Nanobody substitutions against an ACT domain-containing protein

The surface this nanobody covers in its modelled complex is mostly beta strand, with a helical region and a little loop alongside, and it mixes hydrophobic, polar and charged side chains. It belongs to the target, an ACT domain-containing protein from Rubricoccaceae. All structures and binding effects here are computed predictions, with no experimental measurement behind them.

Target sequence, possibly one domain of the protein: MRSVAASFDDGPAPDVTRFVVTAYGRDTPGVLAAVSTELADMGVNILDVSQKVLQGYFTIVLFADLPAGTVEFGTVRQRLQARGEALGARVLAQHEELFQAMHRP

Starting nanobody: QVQLVESGGGVVQPGRSLRLSCAASGSGRFLLIMGWYRQAPGKQRELVASILVPFGETNYADSVKGRFTISRDNSKNTMYLQMNSLKPEDTAVYYCYADYPGRSLFSLGNSKDYWGQGTQVTVSS

In silico complex, binder last:
């Protein structure tokens, strides 16, 4: 019964949009801090963070929830992308639902 | 969990080509990296080629640049390694590799690494 911070709702409309942020870059210190700050400013709950250095580049993966009634997911995606460009890093935000649909039994 | 199955290995003459395939099945969350490693007898396993999946960025070991090409078919969750101009030095067991990042805030660095069983490539002179 270990659940993330998101509330469970058994109705047809979900309370939360769950998504993944991936950031990739080189020679760009502070990308994790910048992405985290941007997410916090938008009311996003960060659930899990992983950082890996791959062949001279860093990669950051964040699992996060966007509560209903804060901002549209498109706004989250656009702001993170813009923040990444400002730091010379590539940033993508993707719905978790898309990824789960690829892993049927 | 996630299962990786390699195919396409074999014995070929120097200068010839082989194409390796790696099919991924099972349940996993957000594939970050797929790639190929190889291990020759008495040597350490070394990276050959990889794809950083969300961005499509590829990377190659210096010894294979210009000869090997990694690619991925997202619709089939299958990765390929096209190996051209093979040399005896390419003889090794080739392993498919996949990395799925962790899901817990307190599990940084606890990503799930999956490996195939390996497929033998032998380039005989």
């Amino acid at each position: 019964m270990r659940s993330v911070a998101a509330s469970f709702d058994d109705g047809p409309a979900p309370d939360v949009t769950r998504f993944v942020v991936t950031a990739y870059g080189r020679d760009t210190p502070g990308v994790l801090a910048a992405v985290s700050t941007e997410l916090a400013d938008m009311g996003v709950n960060i659930l899990d963070v992983s950082q890996k250095v791959l062949q001279g580049y860093f990669t950051i993966v964040l699992f996060a929830d966007l509560p209903a009634g804060t901002v549209e997911f498109g706004t989250v995606r656009q702001r993170l992308q813009a923040r990444g460009e400002a730091l010379g890093a590539r940033v993508l935000a993707q719905h978790e639902e898309l990824f789960q649909a690829m892993h049927r039994p | 969990q996630v299962q990786l199955v390699e195919s396409g290995g074999g014995v070929v003459q120097p200068g010839r080509s082989l194409r390796l395939s790696c099919a991924a099945s099972g349940s996993g969350r957000f594939l970050l990296i797929m790639g190929w490693y190889r291990q020759a007898p008495g040597k350490q396993r070394e990276l050959v080629a990889s794809i950083l999946v969300p961005f499509g960025e590829t990377n190659y070991a210096d010894s294979v640049k210009g000869r090997f090409t990694i690619s991925r078919d997202n619709s089939k969750n299958t990765m390929y390694l096209q190996m051209n101009s093979l040399k005896p030095e390419d003889t090794a067991v080739y392993y498919c590799y996949a990395d799925y990042p962790g899901r817990s805030l307190f599990s940084l660095g606890n990503s799930k690494d999956y490996w195939g069983q390996g497929t033998q490539v032998t380039v005989s002179s």

Numbering runs sequentially along each chain and follows no antibody scheme. Every substitution is in the binder, whose binding loops are CDR1, CDR2 and CDR3. Each step is made on, and compared with, the best design so far, called the reference. The first reference is the starting nanobody, which has no reliable placement on the target.

Step 1. Q: Are F to R at position 30 and F to W at position 55, together, predicted to be favourable or unfavourable for binding? A: Unfavourable. CDR1 trades an aromatic ring for a positive charge, and CDR2 gains a larger ring. Neither design can be placed with confidence, so contacts cannot explain the result.

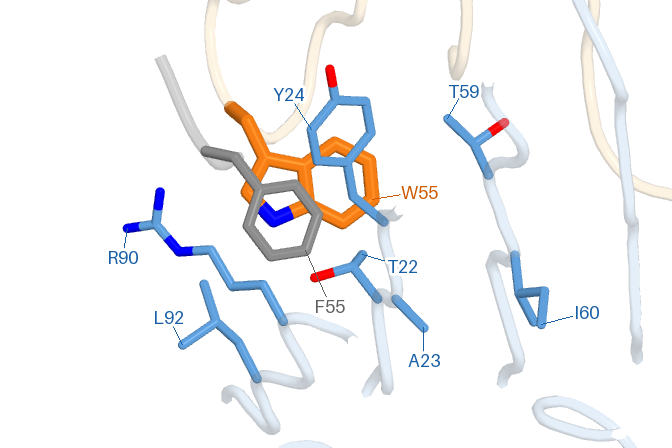
F to W at position 55 near target T22, Y24, R90 and L92, with the old side chain gray, the new one orange and target residues blue. Only one of the repeated predictions is pictured each time, with dashes for its possible hydrogen bonds; the text counts only contacts that most of the models share.

Step 2. Q: In what direction, if any, would L to I at position 32 and Y to R at position 100 move predicted binding? A: Downward. The CDR1 side chain now branches closer to the backbone, and a CDR3 aromatic becomes charged. The pose remains uncertain, and either substitution could be responsible.

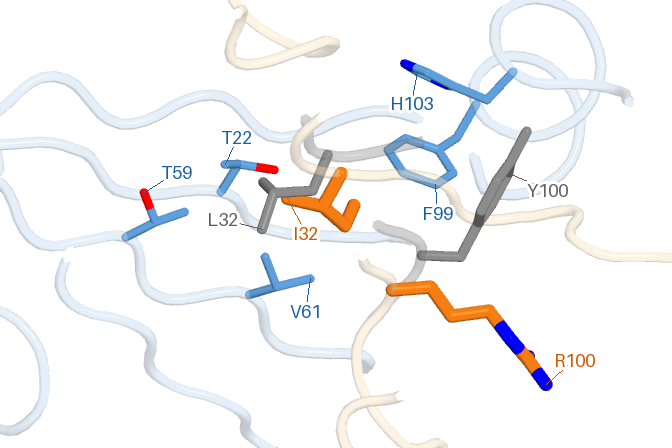
L to I at position 32 and Y to R at position 100, with target T22, T59, V61 and F99.

Step 3. Q: True or false: the variant with E to K at position 57 is predicted to bind less tightly than the reference. A: False; it is predicted to bind more tightly, and becomes the reference. A credible pose emerges, in which this CDR2 lysine lies against target Y24 and Y57. Its long hydrocarbon stem may suit those rings, but without a reliable earlier pose the cause of the gain is unclear.

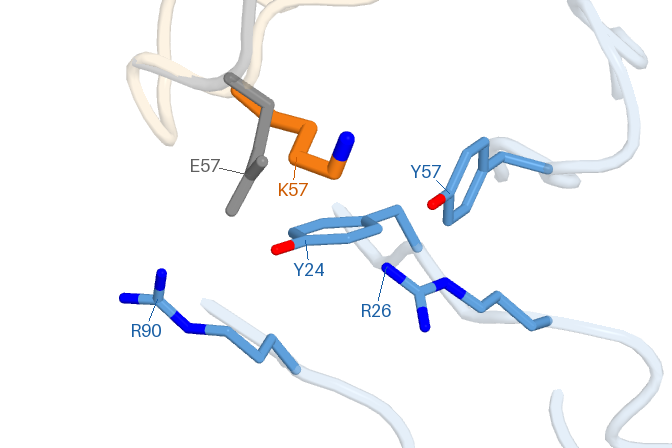
E to K at position 57, with target Y24, R26, Y57 and R90.

Step 4. Q: Where does the variant with F to S at position 30 stand in predicted binding? A: Behind the reference. The CDR1 phenylalanine rests on target V20 and V61, whereas the serine variant has no dependable pose. A small polar side chain probably cannot cover these hydrophobic strand residues.

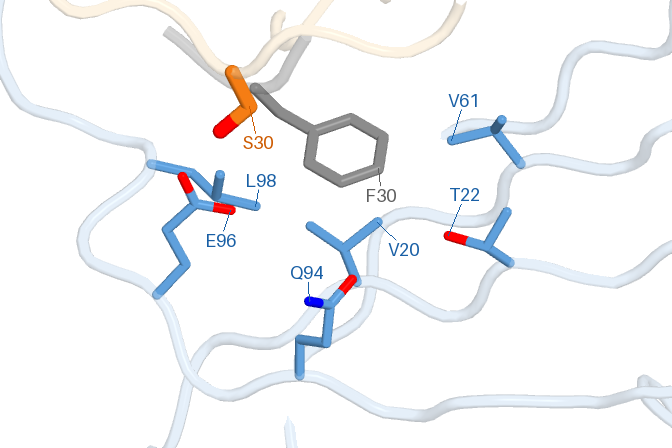
F to S at position 30, laid onto the earlier design's pose, with target V20, T22 and V61.

Step 5. Q: True or false: L to F at position 52 changes predicted binding very little. A: False; it deteriorates greatly. This CDR2 leucine sits against target Y24 and T59, and with phenylalanine the binder's placement becomes uncertain. Both side chains are hydrophobic, which suggests a problem of size or shape.

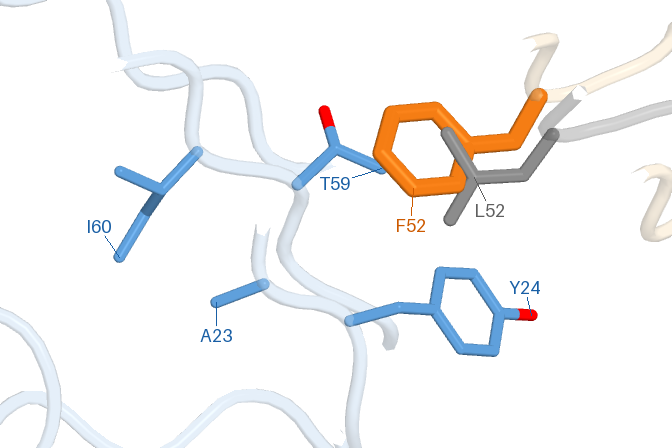
L to F at position 52, with target A23, Y24, T59 and I60.

Step 6. Q: Is L to N at position 32 predicted to be favourable or unfavourable for binding? A: Strongly favourable, and the variant becomes the reference. Leucine in CDR1 touches target T59 and V61. Asparagine keeps the valine contact and hydrogen-bonds to the threonine, which a leucine side chain cannot do. The pose also shifts: binder R29 gains a salt bridge to target E96 and binder F30 reaches target T22, while binder F55 leaves target V91 and binder D99 loses its salt bridge to target K52. The gain may reflect this rearrangement as well as the local polar match.

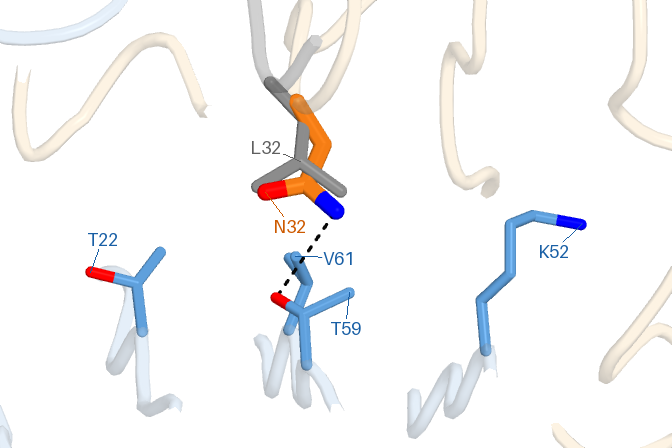
L to N at position 32, with target T22, K52, T59 and V61.

Step 7. Q: In what direction, if any, would S to T at position 27 and F to L at position 55 move predicted binding? A: Sharply downward. Binder S27 only grazes target R104, and threonine makes no lasting contact. Binder F55 spans target T22, A23, Y24, R90 and L92, of which leucine keeps the last three. The pose shifts, taking binder F30 off target T22 and bringing binder R103 onto target F63. Losing the broad ring is a plausible cause, though the two substitutions are not tested separately.

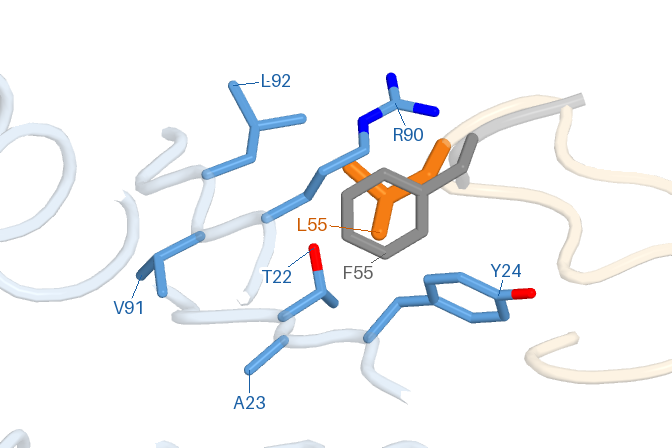
F to L at position 55, with target T22, A23, Y24, R90 and L92.

Step 8. Q: True or false: the variant with R to G at position 29 and N to G at position 110 is predicted to bind less tightly than the reference. A: False; predicted binding tightens, and both glycines are carried forward. Binder R29 lies against target F63 and pairs with target E96, whereas glycine merely brushes target F99. Position 110, in CDR3, has no persistent contact either way. The contacts do not explain the gain. Glycine may let a loop settle more comfortably, but neither substitution can be credited alone.

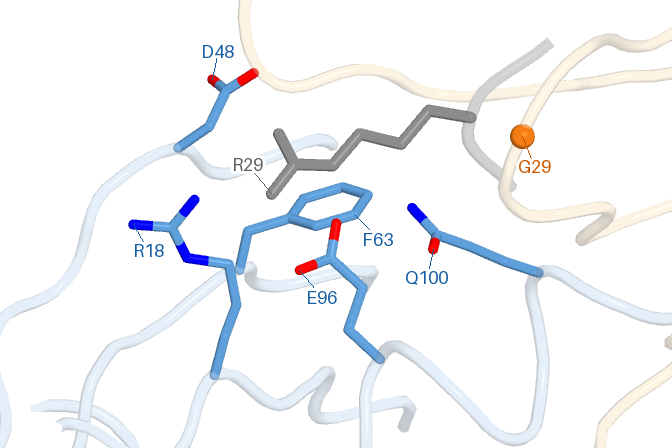
R to G at position 29, with target R18, F63, E96 and Q100.

Step 9. Q: Where does K to E at position 57 leave the design in predicted binding? A: About level with the reference, which keeps lysine. Both side chains lean on target Y24, and glutamate adds a salt bridge to target R90 without evident benefit. The advantage of lysine in step 3 therefore seems to depend on the surrounding sequence or pose.

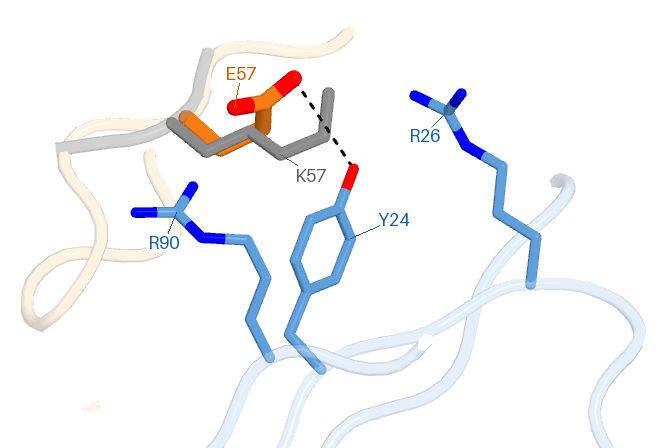
K to E at position 57, with target Y24, R26 and R90.

Step 10. Q: True or false: on the current reference, L to F at position 52 changes predicted binding very little. A: False; it deteriorates. The ring keeps target Y24 but exchanges target T59 for L54 and Y57. Binder I33 now meets target T59, and binder L47 gains a backbone hydrogen bond with target Q55. These additions may reflect adjustment around an awkwardly large side chain.

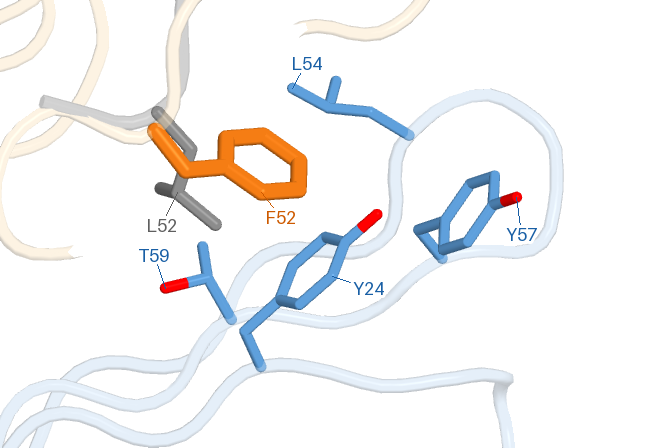
L to F at position 52, with target Y24, L54, Y57 and T59.

Step 11. Q: Are F to L at position 30 and L to A at position 31 predicted to be favourable or unfavourable for binding? A: Unfavourable. Binder F30 covers target V20, T22, V61, F63 and F99, while leucine reaches only the target's helical F99 and H103. Alanine at 31 nearly loses the contact that leucine makes with target H103. Binder I33, R103 and S104 pick up contacts, and binder N59 no longer rests on target Y57. Uncovering the hydrophobic strand patch probably contributes, although both substitutions may matter.

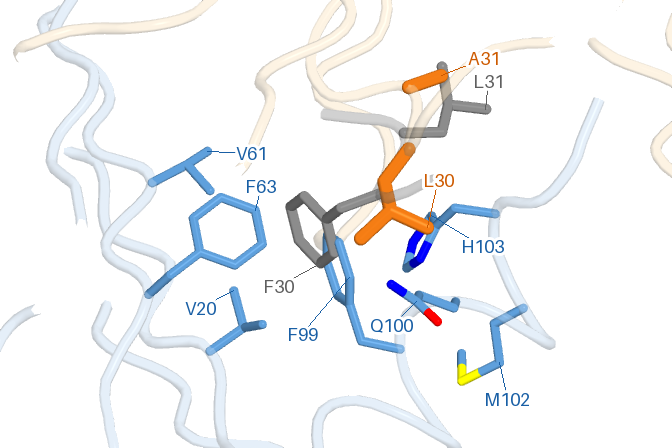
F to L at position 30 and L to A at position 31, with target V20, V61, F63, F99 and H103.

Step 12. Q: In what direction, if any, would G to D at position 102 move predicted binding? A: It stays about where it is, and glycine is kept. This CDR3 glycine skims target D48 and F63, and aspartate skims only the latter. Binder N32, P101 and R103 gain contacts with target T59, F63 and L47 respectively, while binder F30 loses target F99. The position may be too peripheral for the new charge to matter.

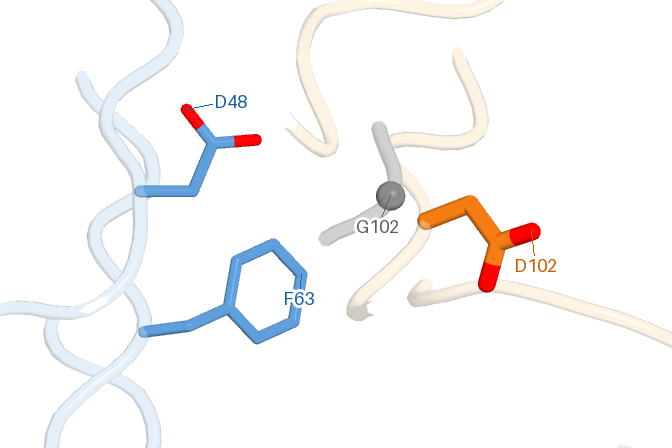
G to D at position 102, with target D48 and F63.

Step 13. Q: True or false: the variant with F to S at position 30 is predicted to bind less tightly than the current reference. A: True. Serine retains target F99 but gives up target V20, T22, V61 and F63, and a new salt bridge from binder R103 to target D65 does not compensate. As in step 4, this single substitution points to the value of a large hydrophobic side chain here.

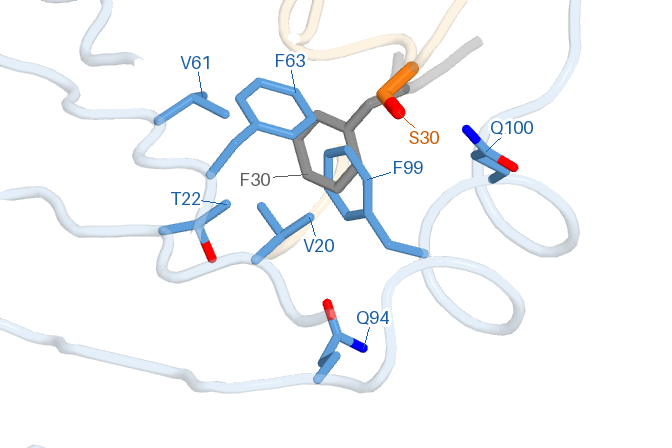
F to S at position 30, with target V20, T22, V61, F63 and F99.

Step 14. Q: Where does the variant with N to L at position 32 stand in predicted binding? A: Behind the reference. Leucine adds target T59 to the contact with target V61, and binder D99 regains its salt bridge to target K52. However, binder F30 and N59 lose their packing against target T22 and Y57 respectively. Asparagine is preferred even though this reference lacks its hydrogen bond to target T59, so it may help by influencing how the loops sit.

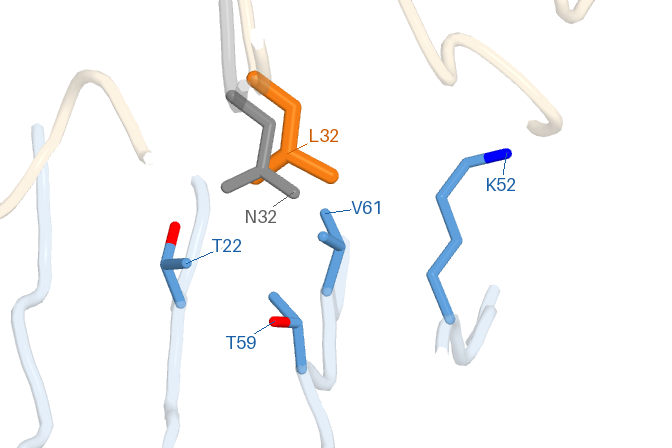
N to L at position 32, with target T22, K52, T59 and V61.

Step 15. Q: True or false: N to W at position 59 changes predicted binding very little. A: True, so asparagine stays. This CDR2 asparagine both touches and hydrogen-bonds to target Y57. Tryptophan loses the bond but spreads across target L54, Q55 and Y57, so wider coverage may roughly repay the loss.

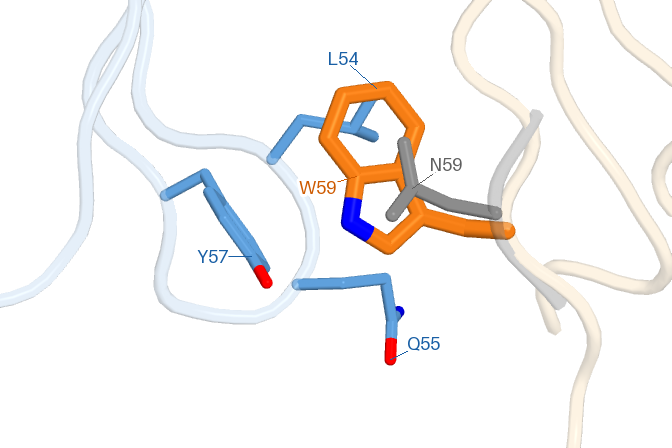
N to W at position 59, with target L54, Q55 and Y57.

Step 16. Q: Is L to N at position 52 predicted to be favourable or unfavourable for binding? A: Unfavourable. Asparagine keeps target Y24 but loses target T59. Binder N32 and N59 gain hydrogen bonds to target T59 and Y24 respectively, while binder K57 comes close to the similarly charged target R90. Asparagine is near leucine in size, so the site appears to favour hydrophobic character as well as fit.

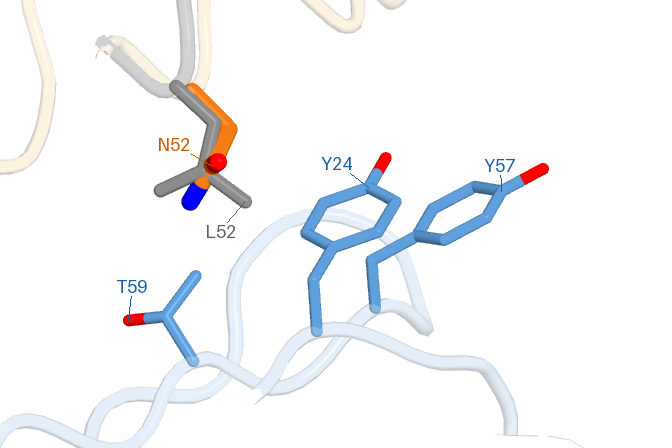
L to N at position 52, with target Y24, Y57 and T59.

Step 17. Q: In what direction, if any, would L to F at position 52 and P to A at position 101 move predicted binding? A: Steeply downward. Phenylalanine keeps target Y24 and T59 and adds A23, alanine keeps target V61 and adds F63, and binder I33 reaches target K52. These extra contacts do not explain the drop. The ring is unfavourable alone, and removing proline may also loosen CDR3, though that is not tested separately.

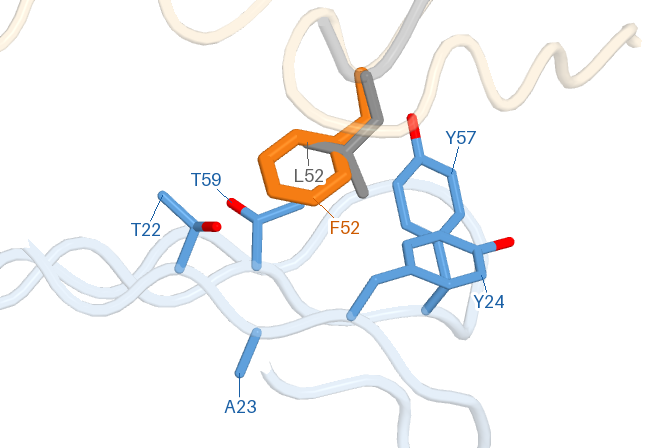
L to F at position 52, with target A23, Y24, Y57 and T59.

Step 18. Q: True or false: the variant with L to Y at position 31 and P to L at position 54 is predicted to bind less tightly than the reference. A: True. Binder L31 rests on target H103, whereas tyrosine finds no stable partner. Leucine at 54 keeps proline's contact with target T22 and adds target F99, and binder N32 and I33 both gain contact with target T59. The cost may lie in the lost histidine contact, a less rigid CDR2, or both.

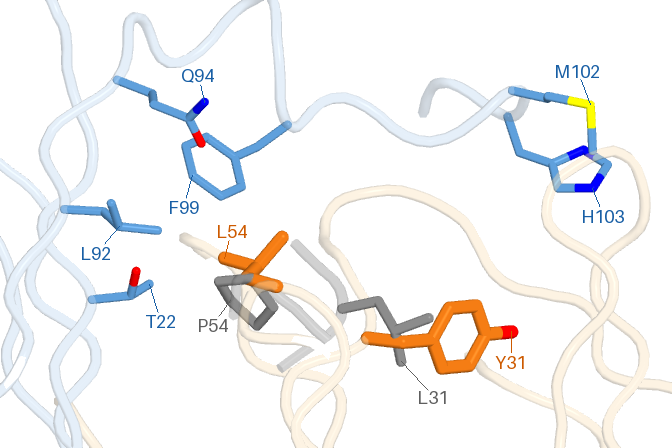
P to L at position 54 and L to Y at position 31, with target T22, L92, F99 and H103.

The best design overall comes from step 8. It carries R to G at position 29, L to N at position 32, E to K at position 57 and N to G at position 110. It is predicted to bind far better than the start, with moderate confidence in the modelled interface.

Final nanobody: QVQLVESGGGVVQPGRSLRLSCAASGSGGFLNIMGWYRQAPGKQRELVASILVPFGKTNYADSVKGRFTISRDNSKNTMYLQMNSLKPEDTAVYYCYADYPGRSLFSLGGSKDYWGQGTQVTVSS

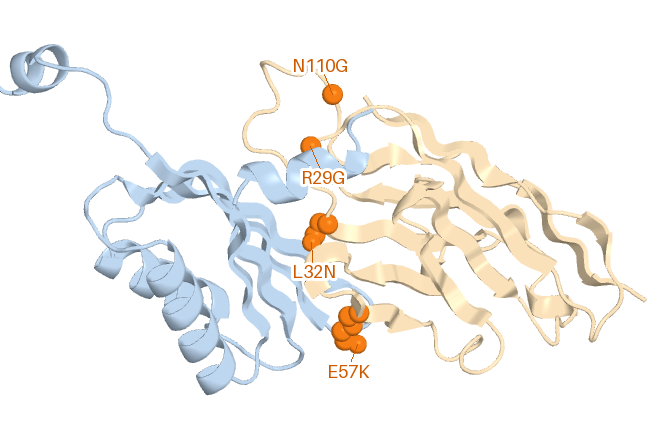
The whole final complex, with the target pale blue, the binder pale orange and side chains that differ from the start as orange spheres.

Against this target, the predictions favour hydrophobic coverage of the strands by CDR1 and CDR2. Binder position 30 does best with phenylalanine, spanning target V20, T22, V61, F63 and F99. Position 52 suits a medium aliphatic side chain, leucine, against target Y24 and T59, while position 32 prefers polar asparagine to leucine beside target V61. Paired substitutions give less direct support for an aromatic ring at binder position 55, leucine at 31, prolines at 54 and 101, and glycines at 29 and 110. Binder I33 on target L54 and the salt bridge from binder D113 to target K52 remain untested.

In the final design, binder positions 57, 59 and 102 tolerate the alternatives tried. The predictions argue against shrinking position 30, putting a bulky ring or polar amide at 52, and assuming that an extra contact or salt bridge makes a better binder.